A self-test on a nanobody against a phage tail assembly chaperone

A tryptophan on a helix is the landmark of this site: a broad, flat, mostly greasy side chain with one polar N-H group, offering a binder both a surface to pack on and a partner for a hydrogen bond. It belongs to the phage tail assembly chaperone from Kaistia, and the sequence below may be only one domain of that protein. The binder is a nanobody of 116 residues. Each candidate is compared with the running best, meaning the best design so far. Every structure here is modelled, and whether a replacement helps, hurts or changes nothing is likewise a computed judgement, not a measurement.

Target sequence: MATREDPDEATRFVWDAFWCLTTDRPVGFATGPIPWTAIDRFAIRHRLDDADSFERFHALIRAMDSTYLDHLEREREKARKDQPHNGNA
Starting nanobody: QVQLQESGGGLVQPGGSLRLSCAASGDIDSILGLGWYRQSPGKQRELVATILSGGTTFHVYSVKGRFTISRENAKNAWYLQMNSLKPEDTGVYYCHAFFFDGRESWGQGTQVTVSS

Folding the sequences together gives this model.
């Protein structure tokens, strides 16, 4: 039995979950998003298994993941634009 | 490294408003998200609201519609606007930053007391 208030009430938990889940990203030419199946499995292990709890957790992880991936892409773009081929010192 | 400094706490009557501020200095671009937490006497610290660097916000259900987290980019400042305050909102409010490299930083806290 879980004491239900609000699954996103413990953002510390969600931040810790985000970094635990980063090991499941697809590896390749670019960094990929955390898979839905990894998010689902993590949520089940931590008793976020009703539909409302999972949806909230999943939305938070996805938002963090999108923000993280956008940050990586912007850093890659900055590095590329600062190279000589683009005329910028 | 990022240093966080909260301000704006105080004593307010039920139904009143306060605006908390969190000023950040240092490597601001390293912040993935910033949140406000509160700790009531005898309880664990709990999330109130968070805002990601991309602009997405989350508020816990107990404050939704009453509290609003926001960011002012020009001042490297984050705010928590607290309206329709209730005695159960009483506690120490902490600013918390989470970074793209997995590190985090906490402010010192500011006291909010809602009492008639």
């Amino acid at each position: 039995m879980a004491t239900r208030e609000d699954p996103d009430e413990a953002t510390r938990f969600v931040w810790d979950a985000f970094w635990c889940l980063t090991t499941d990203r697809p590896v390749g030419f670019a960094t990929g998003p955390i898979p839905w199946t990894a998010i689902d499995r993590f949520a089940i292990r931590h008793r976020l298994d009703d539909a409302d709890s999972f949806e909230r957790f999943h939305a938070l992880i996805r938002a963090m993941d999108s923000t993280y991936l956008d940050h990586l892409e912007r850093e890659r773009e900055k590095a590329r634009k600062d190279q000589p081929h683009n005329g910028n010192a | 490294q990022v240093q966080l400094q909260e301000s704006g706490g105080g004593l307010v009557q039920p139904g009143g408003s306060l605006r908390l501020s969190c000023a950040a200095s240092g490597d601001i671009d390293s912040i993935l998200g910033l949140g406000w937490y509160r700790q009531s006497p005898g309880k664990q610290r709990e999330l109130v609201a968070t805002i990601l660097s991309g602009g997405t916000t989350f508020h816990v259900y107990s404050v939704k519609g009453r509290f609003t987290i926001s960011r002012e980019n020009a001042k490297n400042a984050w705010y928590l606007q607290m309206n329709s305050l209730k005695p159960e909102d009483t506690g120490v409010y902490y600013c918390h930053a989470f970074f793209f490299d997995g590190r985090e930083s906490w402010g010192q806290g500011t006291q909010v007391t809602v009492s008639s």

Both chains are numbered sequentially, so nanobody positions may differ from standard antibody schemes. The landmark is the target's Trp15. In the starting model, the binder's Leu32 (CDR1), Leu52 (CDR2) and Phe98 (CDR3) pack against it. Leu52 also reaches the target's Ala63 and Met64, and Phe100 (CDR3) covers Thr67, Tyr68 and His71. At the edge, the binder's Glu104 forms a salt bridge with the target's Arg12.

Problem: The binder's Gly33, in CDR1, has only slight contact with the target's Trp15. The candidate makes one replacement, Gly33 to Lys. Choose one label for its predicted effect: beneficial, detrimental or neutral.
Solution: Detrimental, and by a large margin in the prediction. The running best stays as it was. The model gives no reliable placement for Lys33, so its contacts cannot be read. A likely reason is that a long, charged chain fits poorly where there was no side chain at all.

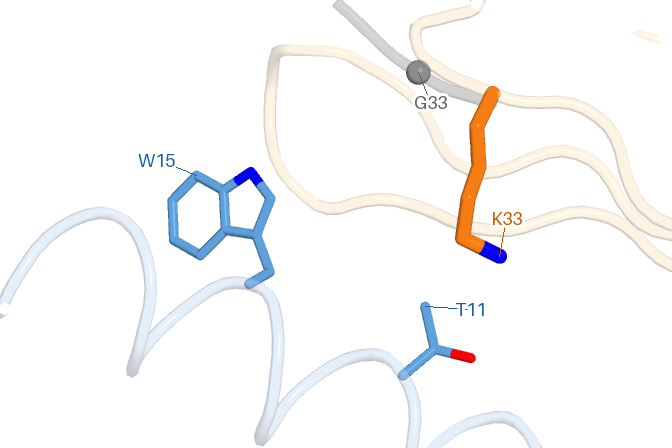
Close-up of Gly33 to Lys, with the old side chain gray, the new one orange, and the target's Thr11 and Trp15 blue. The close-ups each come from a single predicted structure, whose polar contacts are dashed; the discussion ignores those that don't recur across predictions.

Problem: The binder's Leu32 packs on the target's Trp15, Thr67 and Tyr68, while Gly33 just grazes Trp15. The candidate combines Leu32 to Ile with Gly33 to Met. Is the pair tolerated without loss of predicted affinity?
Solution: No, predicted affinity is lost, and the running best is kept. Ile32 still packs on Trp15 and Thr67 but no longer on Tyr68. Met33 finds Met64, yet the binder shifts and Leu52 loses its packing on Trp15. Perhaps the added bulk at position 33 pushes the loop out of place, though the pair cannot be separated.

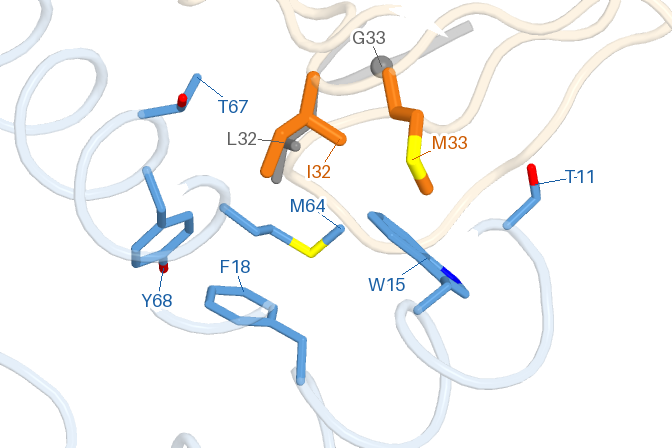
Close-up of Leu32 to Ile and Gly33 to Met, with the target's Thr11, Trp15, Phe18, Met64, Thr67 and Tyr68.

Problem: The next candidate again starts from Leu32, with its packing on the target's Trp15, Thr67 and Tyr68, and adds Phe99 (CDR3), which only brushes Trp19. The replacements are Leu32 to Tyr and Phe99 to Tyr. True or false: together they would cost the binder some of its predicted binding.
Solution: True, binding is predicted to weaken, and the running best does not change. Yet Tyr32 packs on Trp15, Phe18, Trp19, Met64 and Thr67, and its side chain hydrogen-bonds to the backbone of Met64. Tyr99 has only a faint contact with Trp15. The contacts do not explain the loss; more of them at one position need not mean a better design.

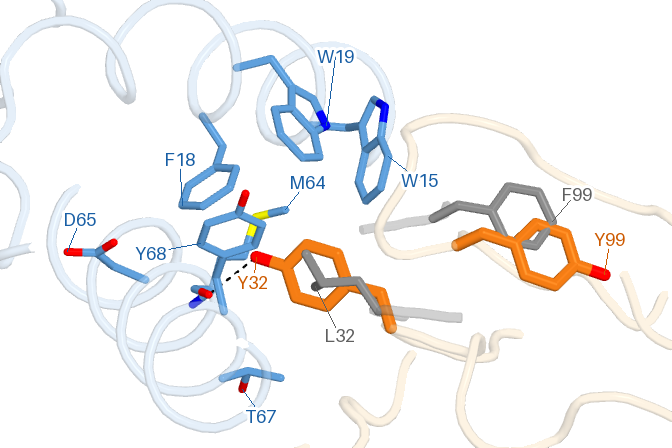
Close-up of Leu32 to Tyr and Phe99 to Tyr, with the target's Trp15, Phe18, Trp19, Met64, Asp65, Thr67 and Tyr68.

Problem: The binder's Ser53 (CDR2) lies lightly against the target's Thr67, and Phe100 packs on Thr67, Tyr68 and His71. The candidate carries Ser53 to Trp and Phe100 to Arg. If it were made, would it be expected to lose grip on the target?
Solution: Yes, its grip is predicted to loosen greatly, so the running best remains in place. Neither new side chain can be placed with confidence. Trading an aromatic ring for a positive charge beside Tyr68 and His71 may be part of the trouble, but the bulky Trp53 could be equally to blame.

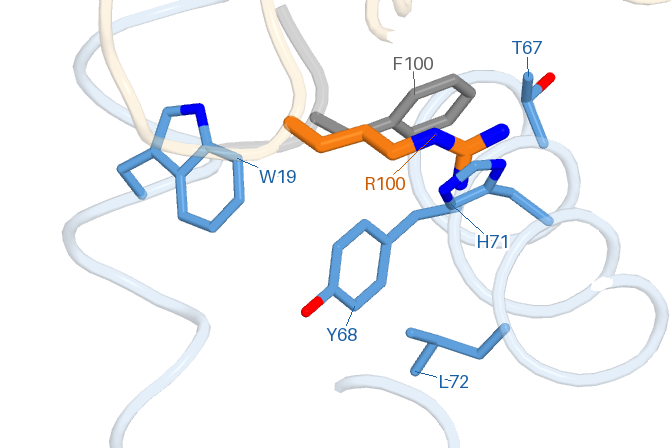
Close-up of Phe100 to Arg, with the variant laid onto the earlier design's pose and the target's Trp19, Thr67, Tyr68, His71 and Leu72 drawn.

Problem: The binder's Asp29 (CDR1) sits at the margin near the target's His71, and Ser53 near Thr67, each in slight contact. The candidate combines Asp29 to His with Ser53 to Ile. Is it likely to be harmful to binding?
Solution: Yes, likely harmful according to the prediction, and the running best stands. His29 and Ile53 touch the same residues as before, just as lightly. Elsewhere, Leu52 gains Thr67, but Leu32 loses Trp15 and Tyr61 loses Asp6 and Arg56. The weaker hold of Leu32 on the central tryptophan is a plausible cause, though neither replacement can be singled out.

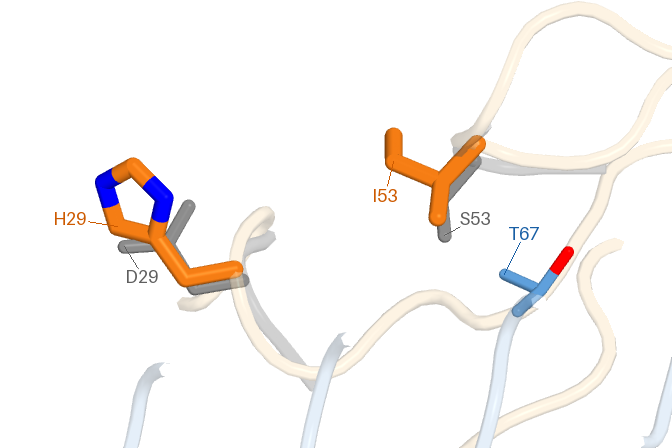
Close-up of Ser53 to Ile and Asp29 to His, with the target's Thr67.

Problem: The binder's Leu52 packs on the target's Trp15, Ala63 and Met64, while Phe99 only skims Trp19. The candidate replaces Leu52 with Asn and Phe99 with Pro. Choose one label for the predicted effect: beneficial, detrimental or neutral.
Solution: Detrimental, with a large predicted drop. The running best is unchanged. No trustworthy position emerges for either new residue. Asn52 puts a polar group where a greasy one met Ala63 and Met64, which probably suits the site poorly, but Pro99 may contribute too.

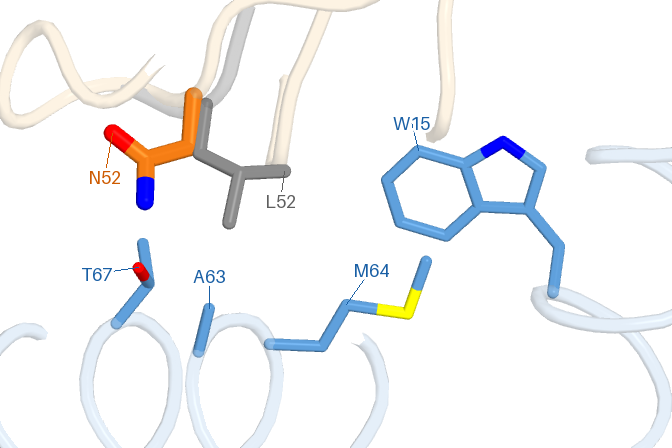
Close-up of Leu52 to Asn, with the variant laid onto the earlier design's pose and the target's Trp15, Ala63, Met64 and Thr67 drawn.

Problem: Leu52 is replaced again, this time by Tyr, alongside Gly54 to Thr. In the running best, Leu52 packs on the target's Trp15, Ala63 and Met64, and the binder's Gly54 (CDR2) has a marginal contact with Thr67. Is this candidate tolerated without loss of predicted affinity?
Solution: No, affinity is predicted to fall sharply, and the running best holds. The new side chains have no dependable placement. Tyr is larger than Leu and may not fit the space at position 52, but Thr54 arrived with it, so the blame cannot be assigned.

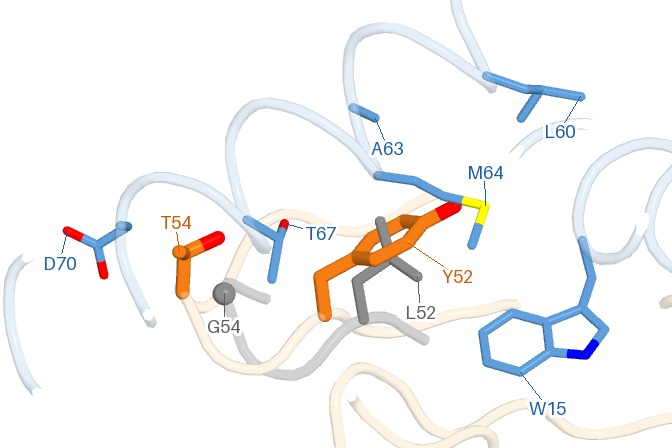
Close-up of Leu52 to Tyr and Gly54 to Thr, with the target's Trp15, Leu60, Ala63, Met64, Thr67 and Asp70.

Problem: The binder's Ser53 touches the target's Thr67 lightly, and Arg103 (CDR3) has no steady contact with the target. The candidate combines Ser53 to Ala with Arg103 to Gly. True or false: it would cost the binder some of its predicted binding.
Solution: False; binding is predicted to be retained at about the same level. With no gain, the running best stays in place. Ala53 keeps the slight contact with Thr67, and Gly103 has no steady contact either. Tyr61 loses its packing on Asp6 and Arg56, apparently at little cost. Two residues that did little at the interface were probably easy to trim.

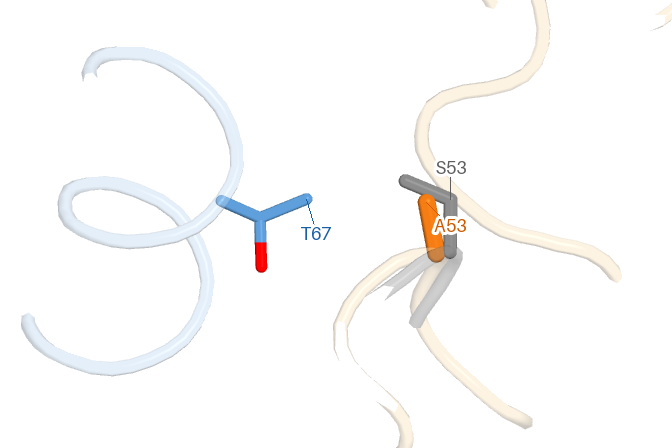
Close-up of Ser53 to Ala, with the target's Thr67.

Problem: Now Ser53 to Ala is tried alone, again at a spot where the binder only grazes the target's Thr67. If this variant were made, would it be expected to lose grip on the target?
Solution: No, its predicted grip stays about the same, and the running best is not replaced. Ala53 keeps the faint touch on Thr67. The binder's Tyr37 gains a hydrogen bond to Trp15, while Tyr61 loses its packing on Asp6. Since Ala is only slightly smaller than Ser, a small effect is unsurprising.

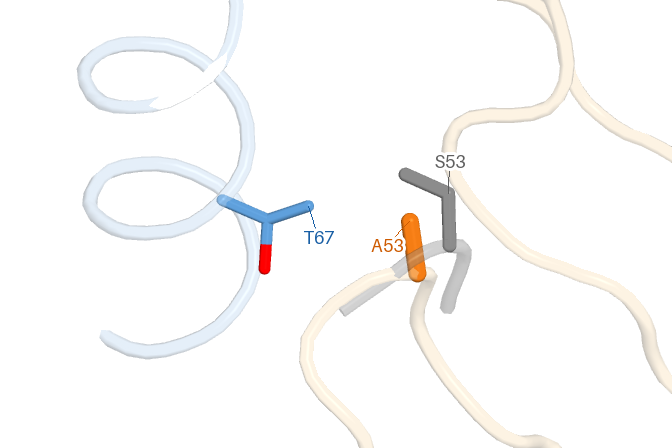
Close-up of Ser53 to Ala as a single replacement, with the target's Thr67.

Problem: Two CDR3 residues of the binder change together: Phe98, which packs on the target's Trp15 and Trp19, becomes Gly, and Phe100, which packs on Thr67, Tyr68 and His71, becomes Tyr. Is the candidate likely to be harmful to binding?
Solution: No, likely beneficial by prediction, and both replacements enter the running best. Tyr100 keeps all three of its partner's contacts, while Gly98 barely meets Trp15. The binder shifts, and His96 now packs on Trp15, though Glu104 loses its salt bridge with Arg12. Perhaps Tyr suits this partly polar edge by keeping the ring and adding a hydroxyl, but the pair shares the credit.

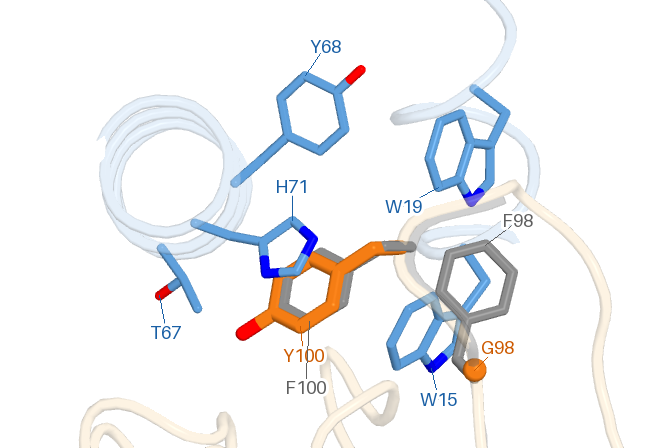
Close-up of Phe100 to Tyr and Phe98 to Gly, with the target's Trp15, Trp19, Thr67, Tyr68 and His71.

Problem: In the new running best, the binder's Leu32 packs on the target's Trp15, Phe18, Thr67 and Tyr68, and Tyr100 on Thr67, Tyr68 and His71. The candidate makes Leu32 to Pro and Tyr100 to Phe. Choose one label for the predicted effect: beneficial, detrimental or neutral.
Solution: Detrimental, again by a large predicted margin, so the running best keeps its place. Neither residue is placed reliably. Proline is rigid and may disturb CDR1, but the loss of the hydroxyl at position 100 cannot be ruled out as a factor.

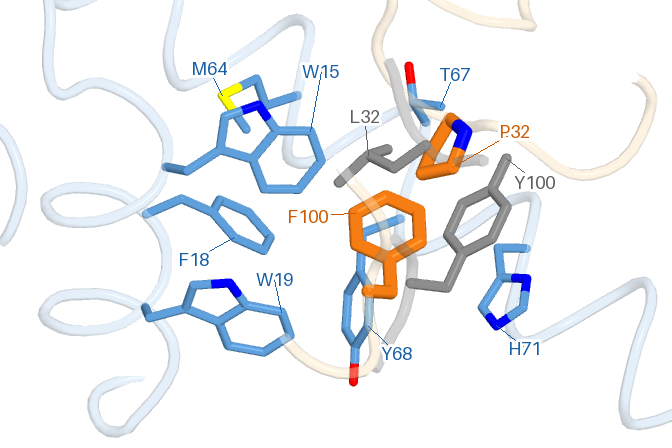
Close-up of Tyr100 to Phe and Leu32 to Pro, with the target's Trp15, Phe18, Trp19, Met64, Thr67, Tyr68 and His71.

Problem: The binder's Gly54 has only a glancing contact with the target's Thr67. The candidate makes a single replacement, Gly54 to Ser. Is it tolerated without loss of predicted affinity?
Solution: Yes, and predicted affinity even improves. Ser54 joins the running best. It packs on Thr67 and forms a hydrogen bond with it, while Tyr61 gains packing on Asp8. A small polar side chain facing a polar threonine is the likely reason, and here the gain belongs to one replacement.

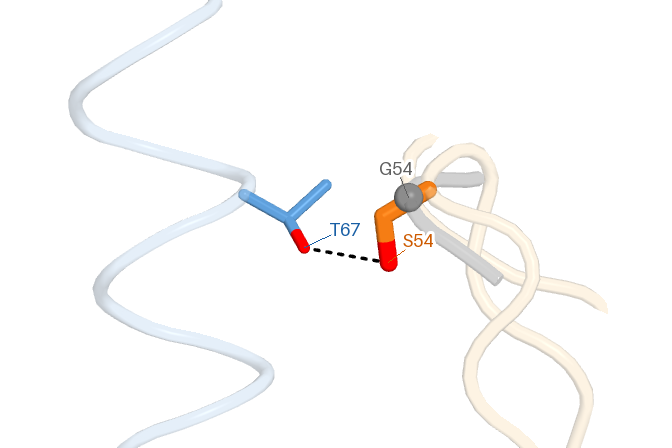
Close-up of Gly54 to Ser, with the target's Thr67.

Problem: The binder's Leu52 now packs on the target's Ala63 and Met64, and Tyr100 on Thr67, Tyr68 and His71. The candidate combines Leu52 to His with Tyr100 to Ile. True or false: it would cost the binder some of its predicted binding.
Solution: True, much of the binding is predicted to be lost, and the running best is retained. His52 still packs on Ala63 and Met64 and hydrogen-bonds to Thr67 and to the backbone of Ala63; Ile100 keeps the old contacts of Tyr100. But the binder shifts, and Ser54 loses both its packing on Thr67 and its hydrogen bond. That loss may matter, though it hardly accounts for so large a drop.

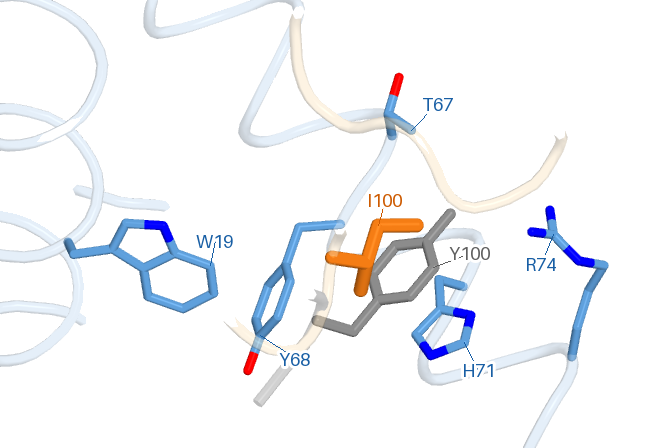
Close-up of Tyr100 to Ile, with the target's Trp19, Thr67, Tyr68, His71 and Arg74.

Problem: The binder's Ser53 rests lightly near the target's Thr67, and His96 (CDR3) packs on Trp15. The candidate brings back Ser53 to Ala and adds His96 to Tyr. If it were made, would it be expected to lose grip on the target?
Solution: No, its grip is predicted to tighten, and both replacements are carried forward. Tyr96 keeps the packing on Trp15 and adds a hydrogen bond to Trp19, while Ala53 touches Thr67 as faintly as before. Tyr96 is the likelier source of the gain, since Ala53 alone made little difference in the earlier background, but this pair was not tested apart.

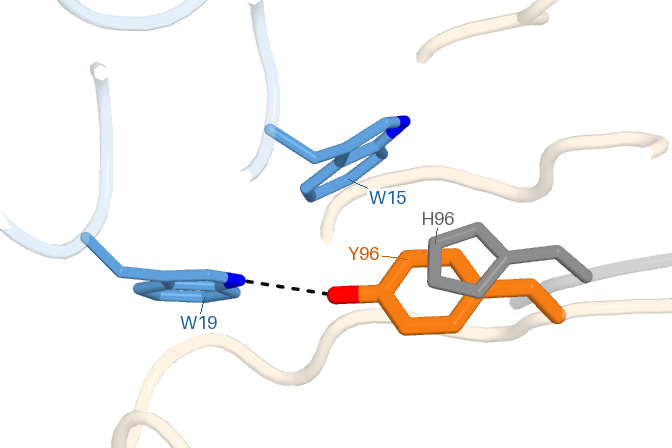
Close-up of His96 to Tyr, with the target's Trp15 and Trp19.

Problem: The binder's Thr50 (CDR2) packs on the target's Trp15 and hydrogen-bonds to it. The candidate is the single replacement Thr50 to Ile. Is it likely to be harmful to binding?
Solution: Yes, likely harmful, with a large predicted loss, and the running best survives. Ile50 packs on Leu60 instead, the binder shifts, and Glu46 loses its salt bridge with Arg12. Ile has no polar group in its side chain to replace the hydrogen bond to Trp15, which probably starts the trouble.

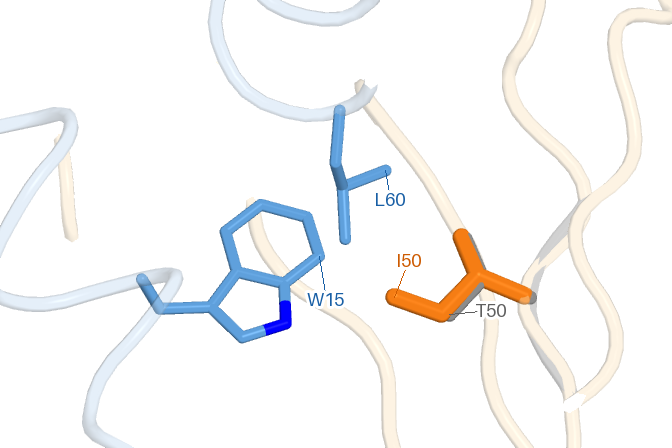
Close-up of Thr50 to Ile, with the old binder laid onto the new pose and the target's Trp15 and Leu60 drawn.

Problem: The binder's Leu32 packs on the target's Trp15, Phe18, Thr67 and Tyr68, and Leu52 on Ala63, Met64 and Thr67. The candidate makes Leu32 to Val and Leu52 to Phe. Choose one label for the predicted effect: beneficial, detrimental or neutral.
Solution: Detrimental, with a large predicted loss, and the running best is not displaced. Neither new residue has a reliable position. Both replacements are greasy, so polarity is not the issue; a change of size or shape at two central contacts may be, with no way to say which counts more.

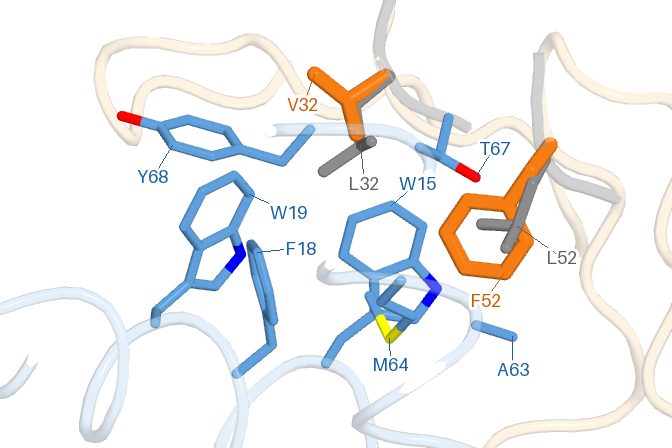
Close-up of Leu32 to Val and Leu52 to Phe, with the variant laid onto the earlier design's pose and the target's Trp15, Phe18, Trp19, Ala63, Met64, Thr67 and Tyr68 drawn.

The overall best is therefore the design that took in Tyr96, with Ala53, Ser54, Gly98 and Tyr100 also differing from the start. It is predicted to be far better than the starting nanobody.

Final nanobody: QVQLQESGGGLVQPGGSLRLSCAASGDIDSILGLGWYRQSPGKQRELVATILASGTTFHVYSVKGRFTISRENAKNAWYLQMNSLKPEDTGVYYCYAGFYDGRESWGQGTQVTVSS

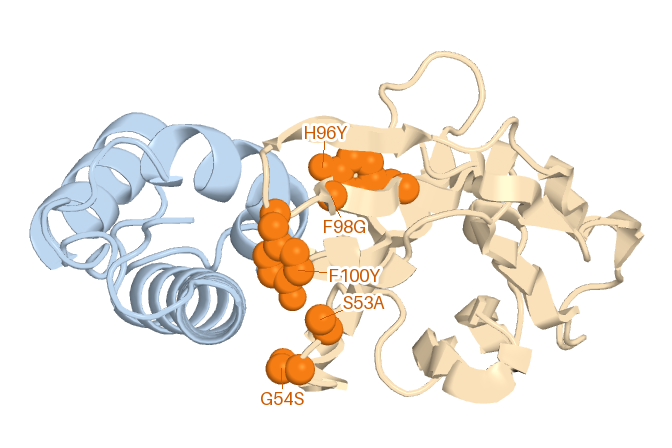
The whole final complex, with the target pale blue, the binder pale orange, and the side chains that differ from the start shown as orange spheres.

What does this target want from a binder? The predictions favor leucine at binder positions 32 and 52, packed against the target's Trp15, Phe18, Thr67 and Tyr68, and against Ala63, Met64 and Thr67. Every substitute tried at either position came out worse, though always with a second change alongside. They favor threonine at 50, to pack on and hydrogen-bond with Trp15, and serine at 54, to do the same with Thr67; each rests on a single replacement. Tyrosine at 96, meeting Trp15 and Trp19, and at 100, against Tyr68 and His71, appears in improved designs, but only within pairs. Position 53 seems content with a small residue. What to avoid is a long side chain at 33, where lysine alone did badly and methionine fared poorly in a pair, and the loss of the polar group at 50. Above all, count contacts with caution: some candidates gained them and were still predicted to bind less well.